Researcher: What is the target?

Modeller: A TrmB family transcriptional regulator from Thermoplasmata, possibly just one domain of it. The site is mostly helical, with a nonpolar stretch bordered by charged side chains and loops. Structures and binding outcomes alike are computed, not measured.

Researcher: The target sequence is MNRSETMDVKAFPKIGANCENAVRCFFDLNQQDLRVYRELLENGPGTAQEIGERIGRDRSTAYRSASKLVANHLAVKLVKNRGGGGIYHVYQAVDPFQVQTLLKEAIEEWYNEVMNVVERTAGELRG

The starting design, a 70-residue minibinder with two helices, is QEEEEEEEEEEEKKKKEEKLILMIQMYLAFKKHLKIFREMKKNGASHFDLLEFILQFTQVMKGFVEALQQ

Computed backbone of the complex, before any changes:
């Protein structure tokens, strides 16, 4: 009953929220990771060092958050030139319209998976 | 004075940022639950387990929609 009929919708997903049941935690990103996304969106692309300076954390912490954003398609890693032939990488936030497209695609995939299960339900009842 | 206008502009910006974060959280929730659902099917979860999972996630999505409508 409690697992199947009533979900705690007021326990709205948060960064680092604990999801111990079969539904699993639905965030890979914590609040610091999302803060990095916002900083990149508002203040433009930056290296891990620059991101760290913007958020008051060290470079390695910023690098981990930026890398998680890239893994989730919320940021991209760009190659830049130093003017003397050297190369360095910057991270750029994916803009909100592209995030909306990602959400739409995720919803469509979920819809298709759900419909496959629903379509089997009537067949199982007829026996 | 201008202080009231500045406060209203900051409140509107904060609401827009909150909605952007909610949209990102929805995207991540769909991606994670889709992955779990596919793993449940691959591991032989029963039809009832799959329906229960769908129902649980539907309630989570209703919460996101309600939050976005503020």
């Amino acid at each position: 009953m409690n697992r199947s009929e009533t979900m705690d919708v007021k326990a709205f997903p948060k960064i680092g929220a604990n999801c111990e049941n079969a539904v699993r935690c639905f965030f890979d990103l914590n609040q610091q990771d999302l803060r990095v996304y916002r900083e990149l969106l508002e203040n433009g692309p930056g290296t891990a060092q620059e991101i760290g300076e913007r958020i008051g954390r060290d470079r390695s912490t910023a690098y981990r958050s930026a890398s998680k954003l890239v893994a989730n398609h919320l940021a991209v890693k760009l190659v830049k030139n130093r003017g003397g032939g050297g190369i360095y990488h910057v991270y750029q936030a994916v803009d909100p319209f592209q995030v909306q497209t990602l959400l739409k695609e995720a919803i469509e995939e979920w819809y298709n998976e759900v419909m496959n299960v629903v379509e089997r339900t009537a067949g199982e009842l007829r026996g | 004075q201008e202080e009231e206008e500045e406060e209203e502009e900051e409140e509107e910006k904060k609401k827009k940022e909150e909605k952007l974060i909610l949209m990102i959280q929805m995207y991540l929730a769909f991606k994670k639950h889709l992955k779990i659902f596919r793993e449940m099917k691959k591991n032989g979860a029963s039809h009832f387990d799959l329906l229960e999972f769908i129902l649980q996630f539907t309630q989570v999505m209703k919460g996101f929609v309600e939050a976005l409508q503020q």

What does Q59P, in the binder's second helix, do?

Modeller: It is predicted to stabilize the complex. Glutamine rests on target M7, whereas proline has no steady partner. Elsewhere, binder L20 and I24 reach target V99 and binder H33 hydrogen-bonds to target W110, while some aromatic packing is lost. Proline disrupts helices, so it may act by reseating the binder. It is carried forward.

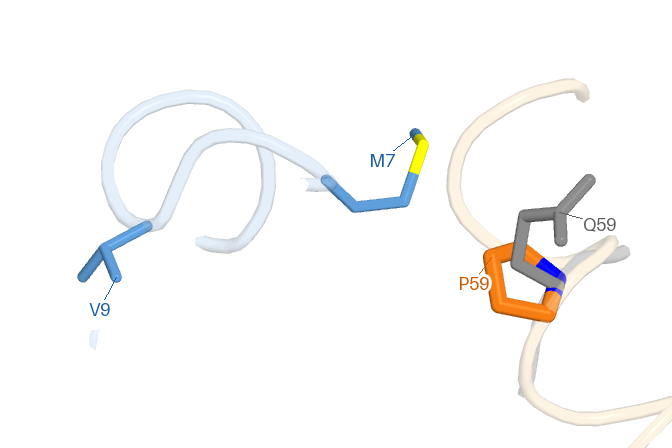
Q59P near target M7 and V9, with the old side chain gray, the new one orange and target residues blue. Throughout, dashed lines are the polar contacts of just the one model drawn; the text counts only contacts that most of the models share.

Researcher: What about L28F, in the first helix?

Modeller: It underperforms badly in silico. Leucine sits against target L29 and N72. Phenylalanine adds target F27 and L74, but neighbouring binder Y27 loses both L74 and its hydrogen bond to the target's N72 backbone. The larger ring seems to crowd its neighbour, so leucine stays.

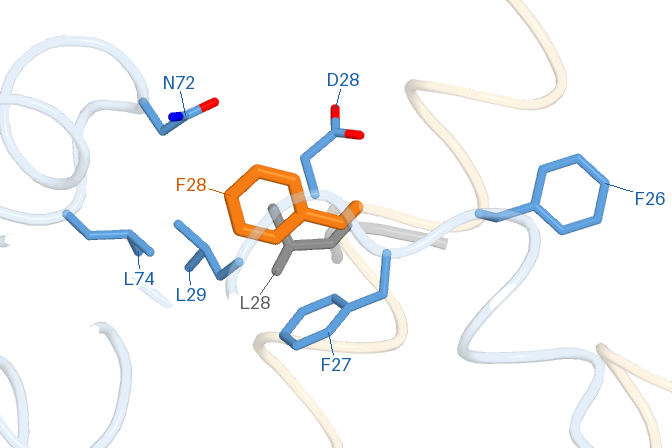
L28F with target F27, L29, N72 and L74.

Researcher: And R38Q on the binder?

Modeller: That variant is a poorer predicted binder. Arginine forms salt bridges with target E109 and E113, which the shorter, neutral glutamine only grazes. This acidic patch appears to want a positive partner, and arginine is retained.

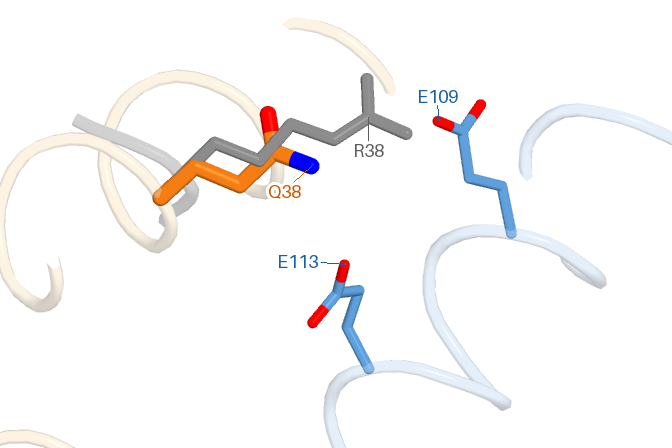
R38Q with target E109 and E113.

Researcher: How does P59T fare?

Modeller: It is predicted to destabilize the complex. Neither residue holds a steady target contact, but the packing on target V99 and the hydrogen bond to target W110 that came with proline disappear. That supports an indirect role for proline, which stays.

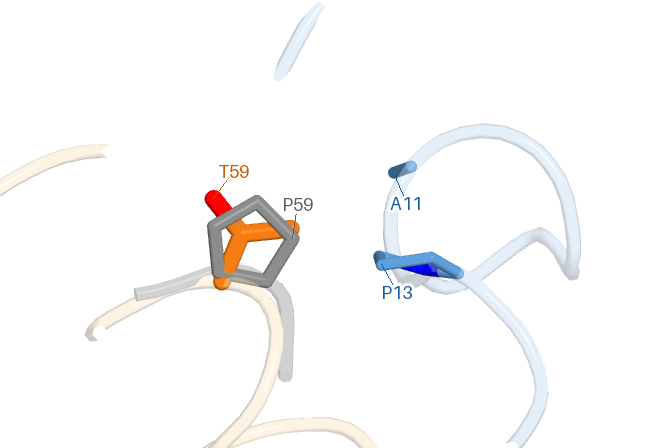
P59T near target A11 and P13, with the old binder overlaid on the new pose.

Researcher: What if E17D, L28F and I54T come together?

Modeller: The variant is a far poorer predicted binder and is dropped. It has no reliable docked arrangement, so its contacts cannot be read. In the parent sequence, I54 lies on target V114 and V117, which should suit threonine less. L28F already fares badly alone, and the other substitutions' shares are unknown.

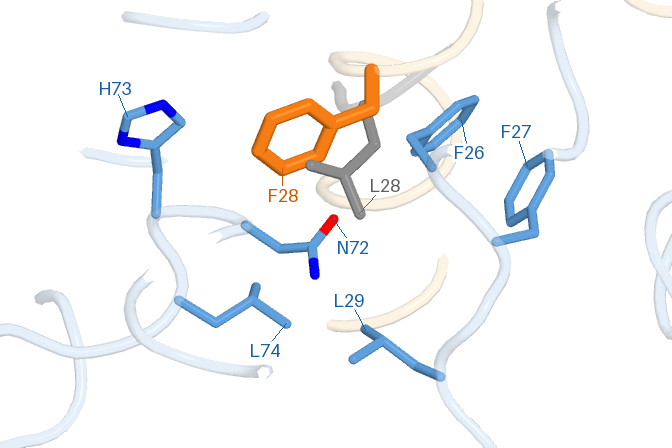
L28F, from the triple variant, with target F27, L29, N72 and L74.

Researcher: And L28Q with H33Q and H47N?

Modeller: Together they underperform by a wide margin in silico. Binder Q28 gains a hydrogen bond to target N72, and Q33 keeps the one to target W110 but stops packing against it. Binder N47 loses histidine's contacts with target R120 and T121, hydrogen-bonding to E124 instead. Lost packing may outweigh the new bonds, though no single substitution can be blamed. None is kept.

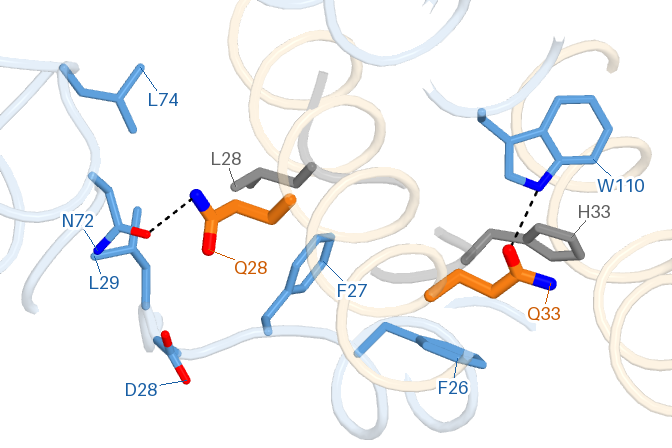
L28Q and H33Q with target F26, L29, N72 and W110.

Researcher: What does T58M do?

Modeller: It outperforms the parent sequence in silico. Threonine has no steady target contact, while the longer, nonpolar methionine just reaches target W110. Binder Y27 and K31 also settle onto target A106. The direct contact is light, so the benefit may be partly indirect. M58 joins the parent sequence.

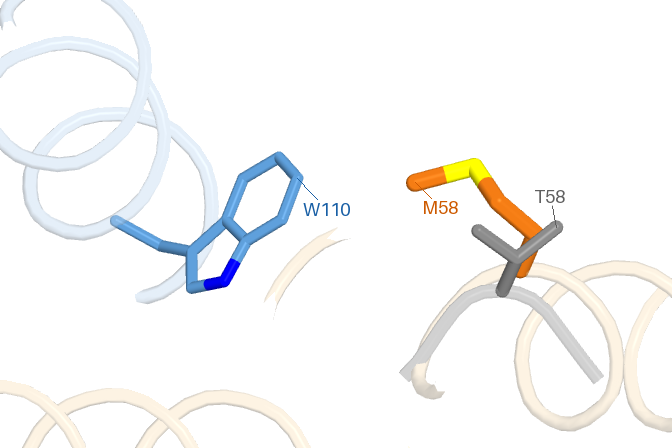
T58M with target W110.

Researcher: How about L28Q alone?

Modeller: It is predicted to destabilize the complex and is set aside. In this parent sequence leucine touches target F27, L29 and N72, but glutamine keeps only L29. Given the phenylalanine result too, the spot seems to suit a medium-sized nonpolar side chain.

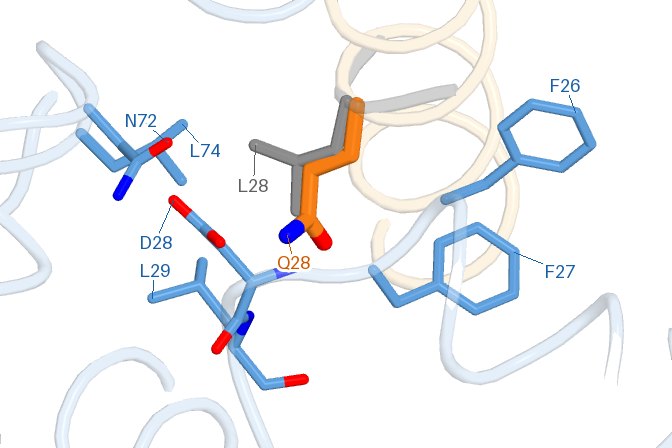
L28Q with target F27, L29 and N72.

Researcher: What about E7P, E17I and F30V together?

Modeller: They give a better predicted binder, and all three are carried forward. Binder position 7 has no steady target contact either way. Binder E17 sits near the like-charged target E42, whereas isoleucine packs against target R38 and E42. Binder V30 keeps phenylalanine's contacts with target A106, I107 and W110. Relief of repulsion is a plausible reason, but no substitution is isolated.

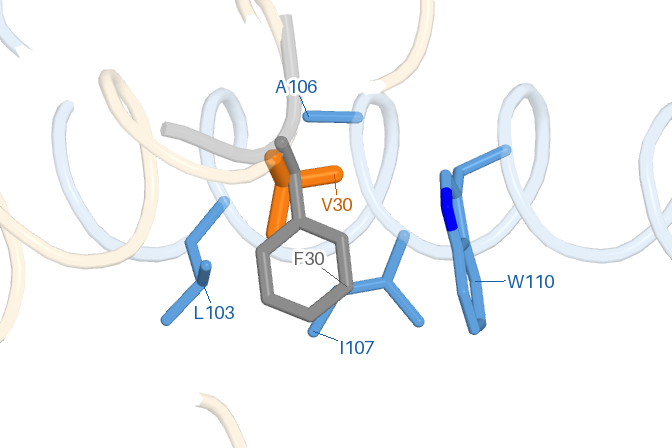
F30V with target L103, A106, I107 and W110.

Researcher: And Q25E?

Modeller: Predicted binding is essentially unchanged. Both side chains lie against target F27 and L34, so their shared shape may matter more than charge. The parent sequence keeps glutamine.

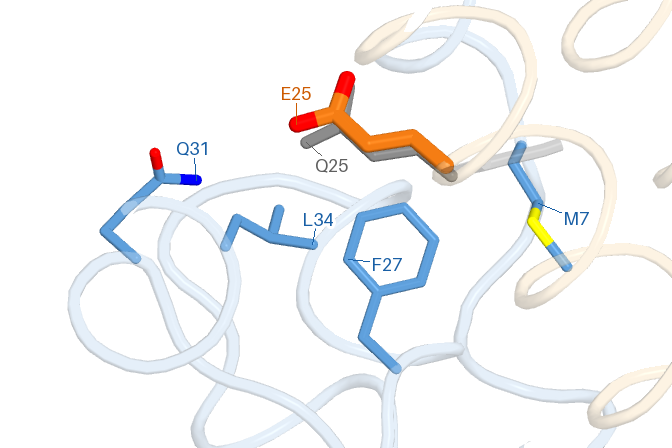
Q25E with target F27, Q31 and L34.

Researcher: What happens with R38F, Q56V and F57L?

Modeller: They are predicted to destabilize the complex severely. Binder F38 touches target E113 but cannot make arginine's salt bridges. Binder V56 packs against target F12 and P13, and L57 still meets target W110. The binder shifts, and its H33 loses the hydrogen bond to W110. Losing the charge fits the R38Q result, though all three may contribute. They are discarded.

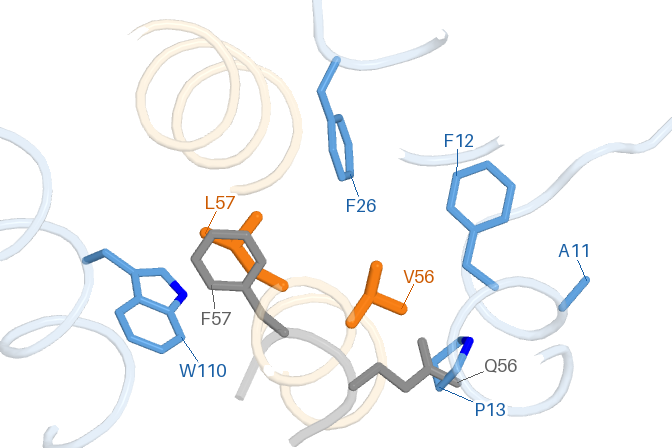
Q56V and F57L with target F12, P13 and W110.

Researcher: What about F53A?

Modeller: It underperforms in silico. Phenylalanine lies against target P13, and alanine has no steady contact. Binder F37 also loses target V114, so the ring may support nearby packing as well. It stays.

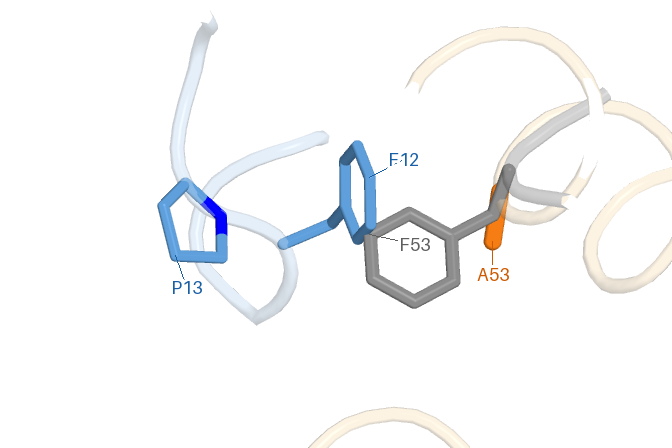
F53A with target F12 and P13.

Researcher: And E18D, L28Q and K41E as a set?

Modeller: That is a much poorer predicted binder, and the parent sequence stands. Binder D18 gains a salt bridge to target R38, but Q28 loses target N72, and E41 turns a salt bridge with target E113 into a meeting of like charges. The binder also moves. Repulsion probably adds to the cost seen with L28Q alone.

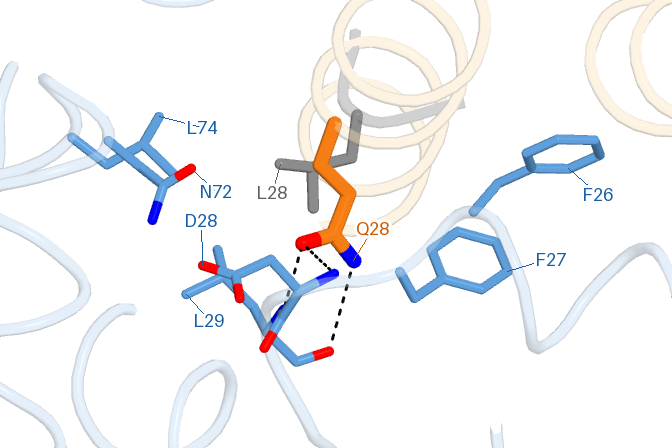
L28Q, from the triple variant, with target F27, L29 and N72.

Researcher: How does Y27A fare?

Modeller: It is predicted to destabilize the complex greatly. Tyrosine hydrogen-bonds to the target's N72 backbone and packs against target L74, L102, L103 and A106. Alanine keeps only L102 and L103, and the binder is repositioned. Tyrosine, which looks like an anchor combining a ring with a polar tip, is retained.

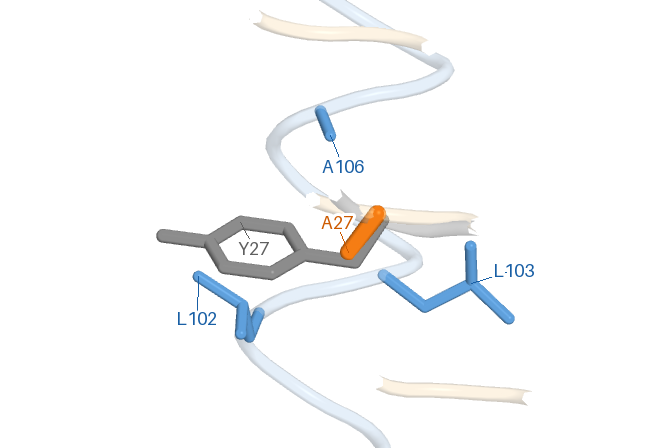
Y27A with target L102, L103 and A106, with the old binder overlaid on the new pose.

Researcher: What does E66Q do?

Modeller: It performs about the same in silico. Neither side chain steadily touches the target, which probably explains why the charge matters little. Glutamate stays.

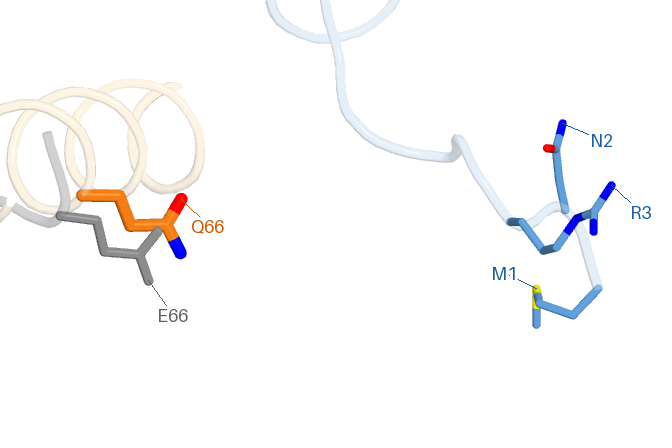
E66Q with target M1, N2 and R3.

Researcher: And L20M?

Modeller: It underperforms sharply in silico and is not kept. Leucine packs against target Y37, P96 and V99. Methionine loses Y37, and binder Y27 loses its hydrogen bond to the target's N72 backbone. Leucine's branched shape may help seat the first helix, which could explain so large an effect.

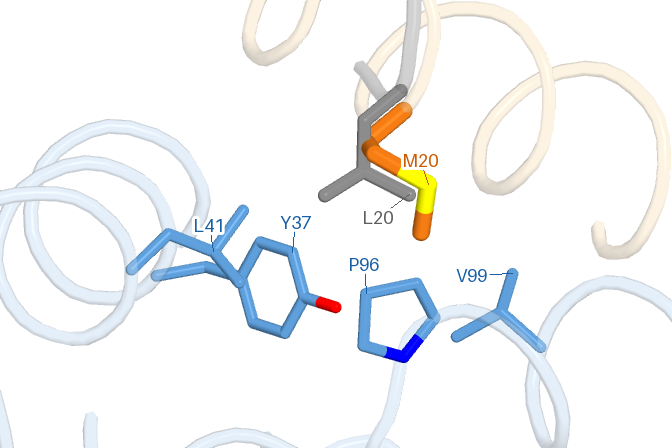
L20M with target Y37, P96 and V99.

Researcher: What about K32Y, F53E and E66D?

Modeller: The combination is a far poorer predicted binder. Binder K32 has a salt bridge to target D28, a hydrogen bond to the target's C25 backbone and packing on C25 and F26. Tyrosine trades these for target F27. Binder E53 loses target P13, position 66 remains without a steady partner, and the binder shifts. The first two substitutions are the likelier causes, but none is tested alone, and none is kept.

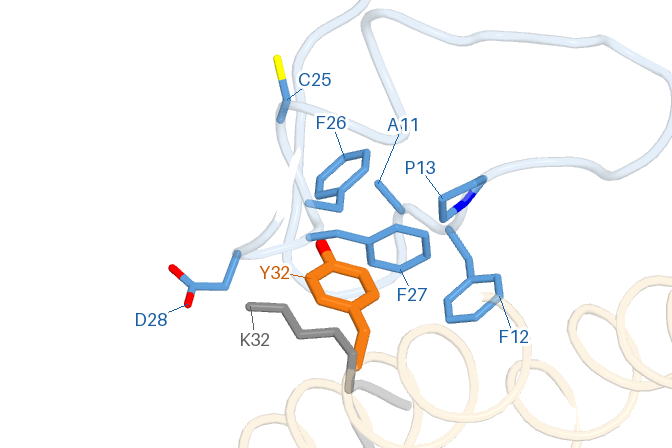
K32Y with target C25, F26, F27 and D28.

Researcher: Which design is best overall?

Modeller: The one carrying E7P, E17I, F30V, T58M and Q59P. It is a far better predicted binder than the start, with a confidently modelled interface. Its sequence is QEEEEEPEEEEEKKKKIEKLILMIQMYLAVKKHLKIFREMKKNGASHFDLLEFILQFMPVMKGFVEALQQ

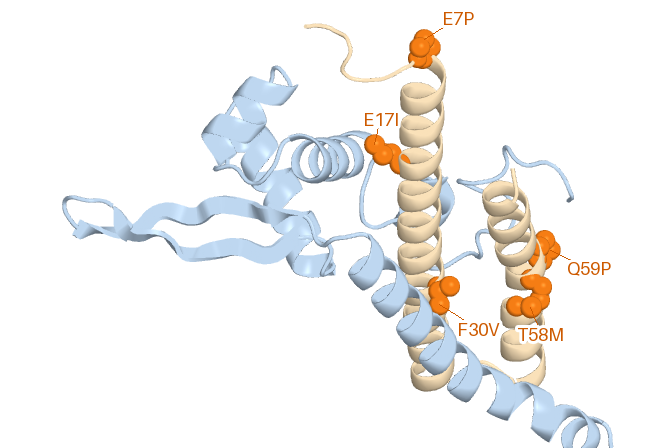
The final complex, with the target pale blue, the binder pale orange and side chains that differ from the start as orange spheres.

Researcher: What does this target want from a binder?

Modeller: The predictions favor a well-fitted nonpolar face on the first helix. Binder Y27 reaches the target's N72 backbone, with leucine at 20 against target Y37, P96 and V99, and leucine at 28 against target L29 and N72. At the edges they favor positive charge: binder R38 facing target E109 and E113 and, on evidence from combined substitutions only, K41 facing E113 and K32 facing D28. On the second helix they favor phenylalanine at 53 against target P13, methionine at 58 beside target W110, and proline at 59, apparently for its effect on seating.

Binder positions 25 and 66 tolerate exchange between glutamine and glutamate. The predictions argue against trimming binder Y27 or F53 to alanine, putting methionine at 20 or a bulky or polar residue at 28, and removing positive charge opposite the target's acidic patch.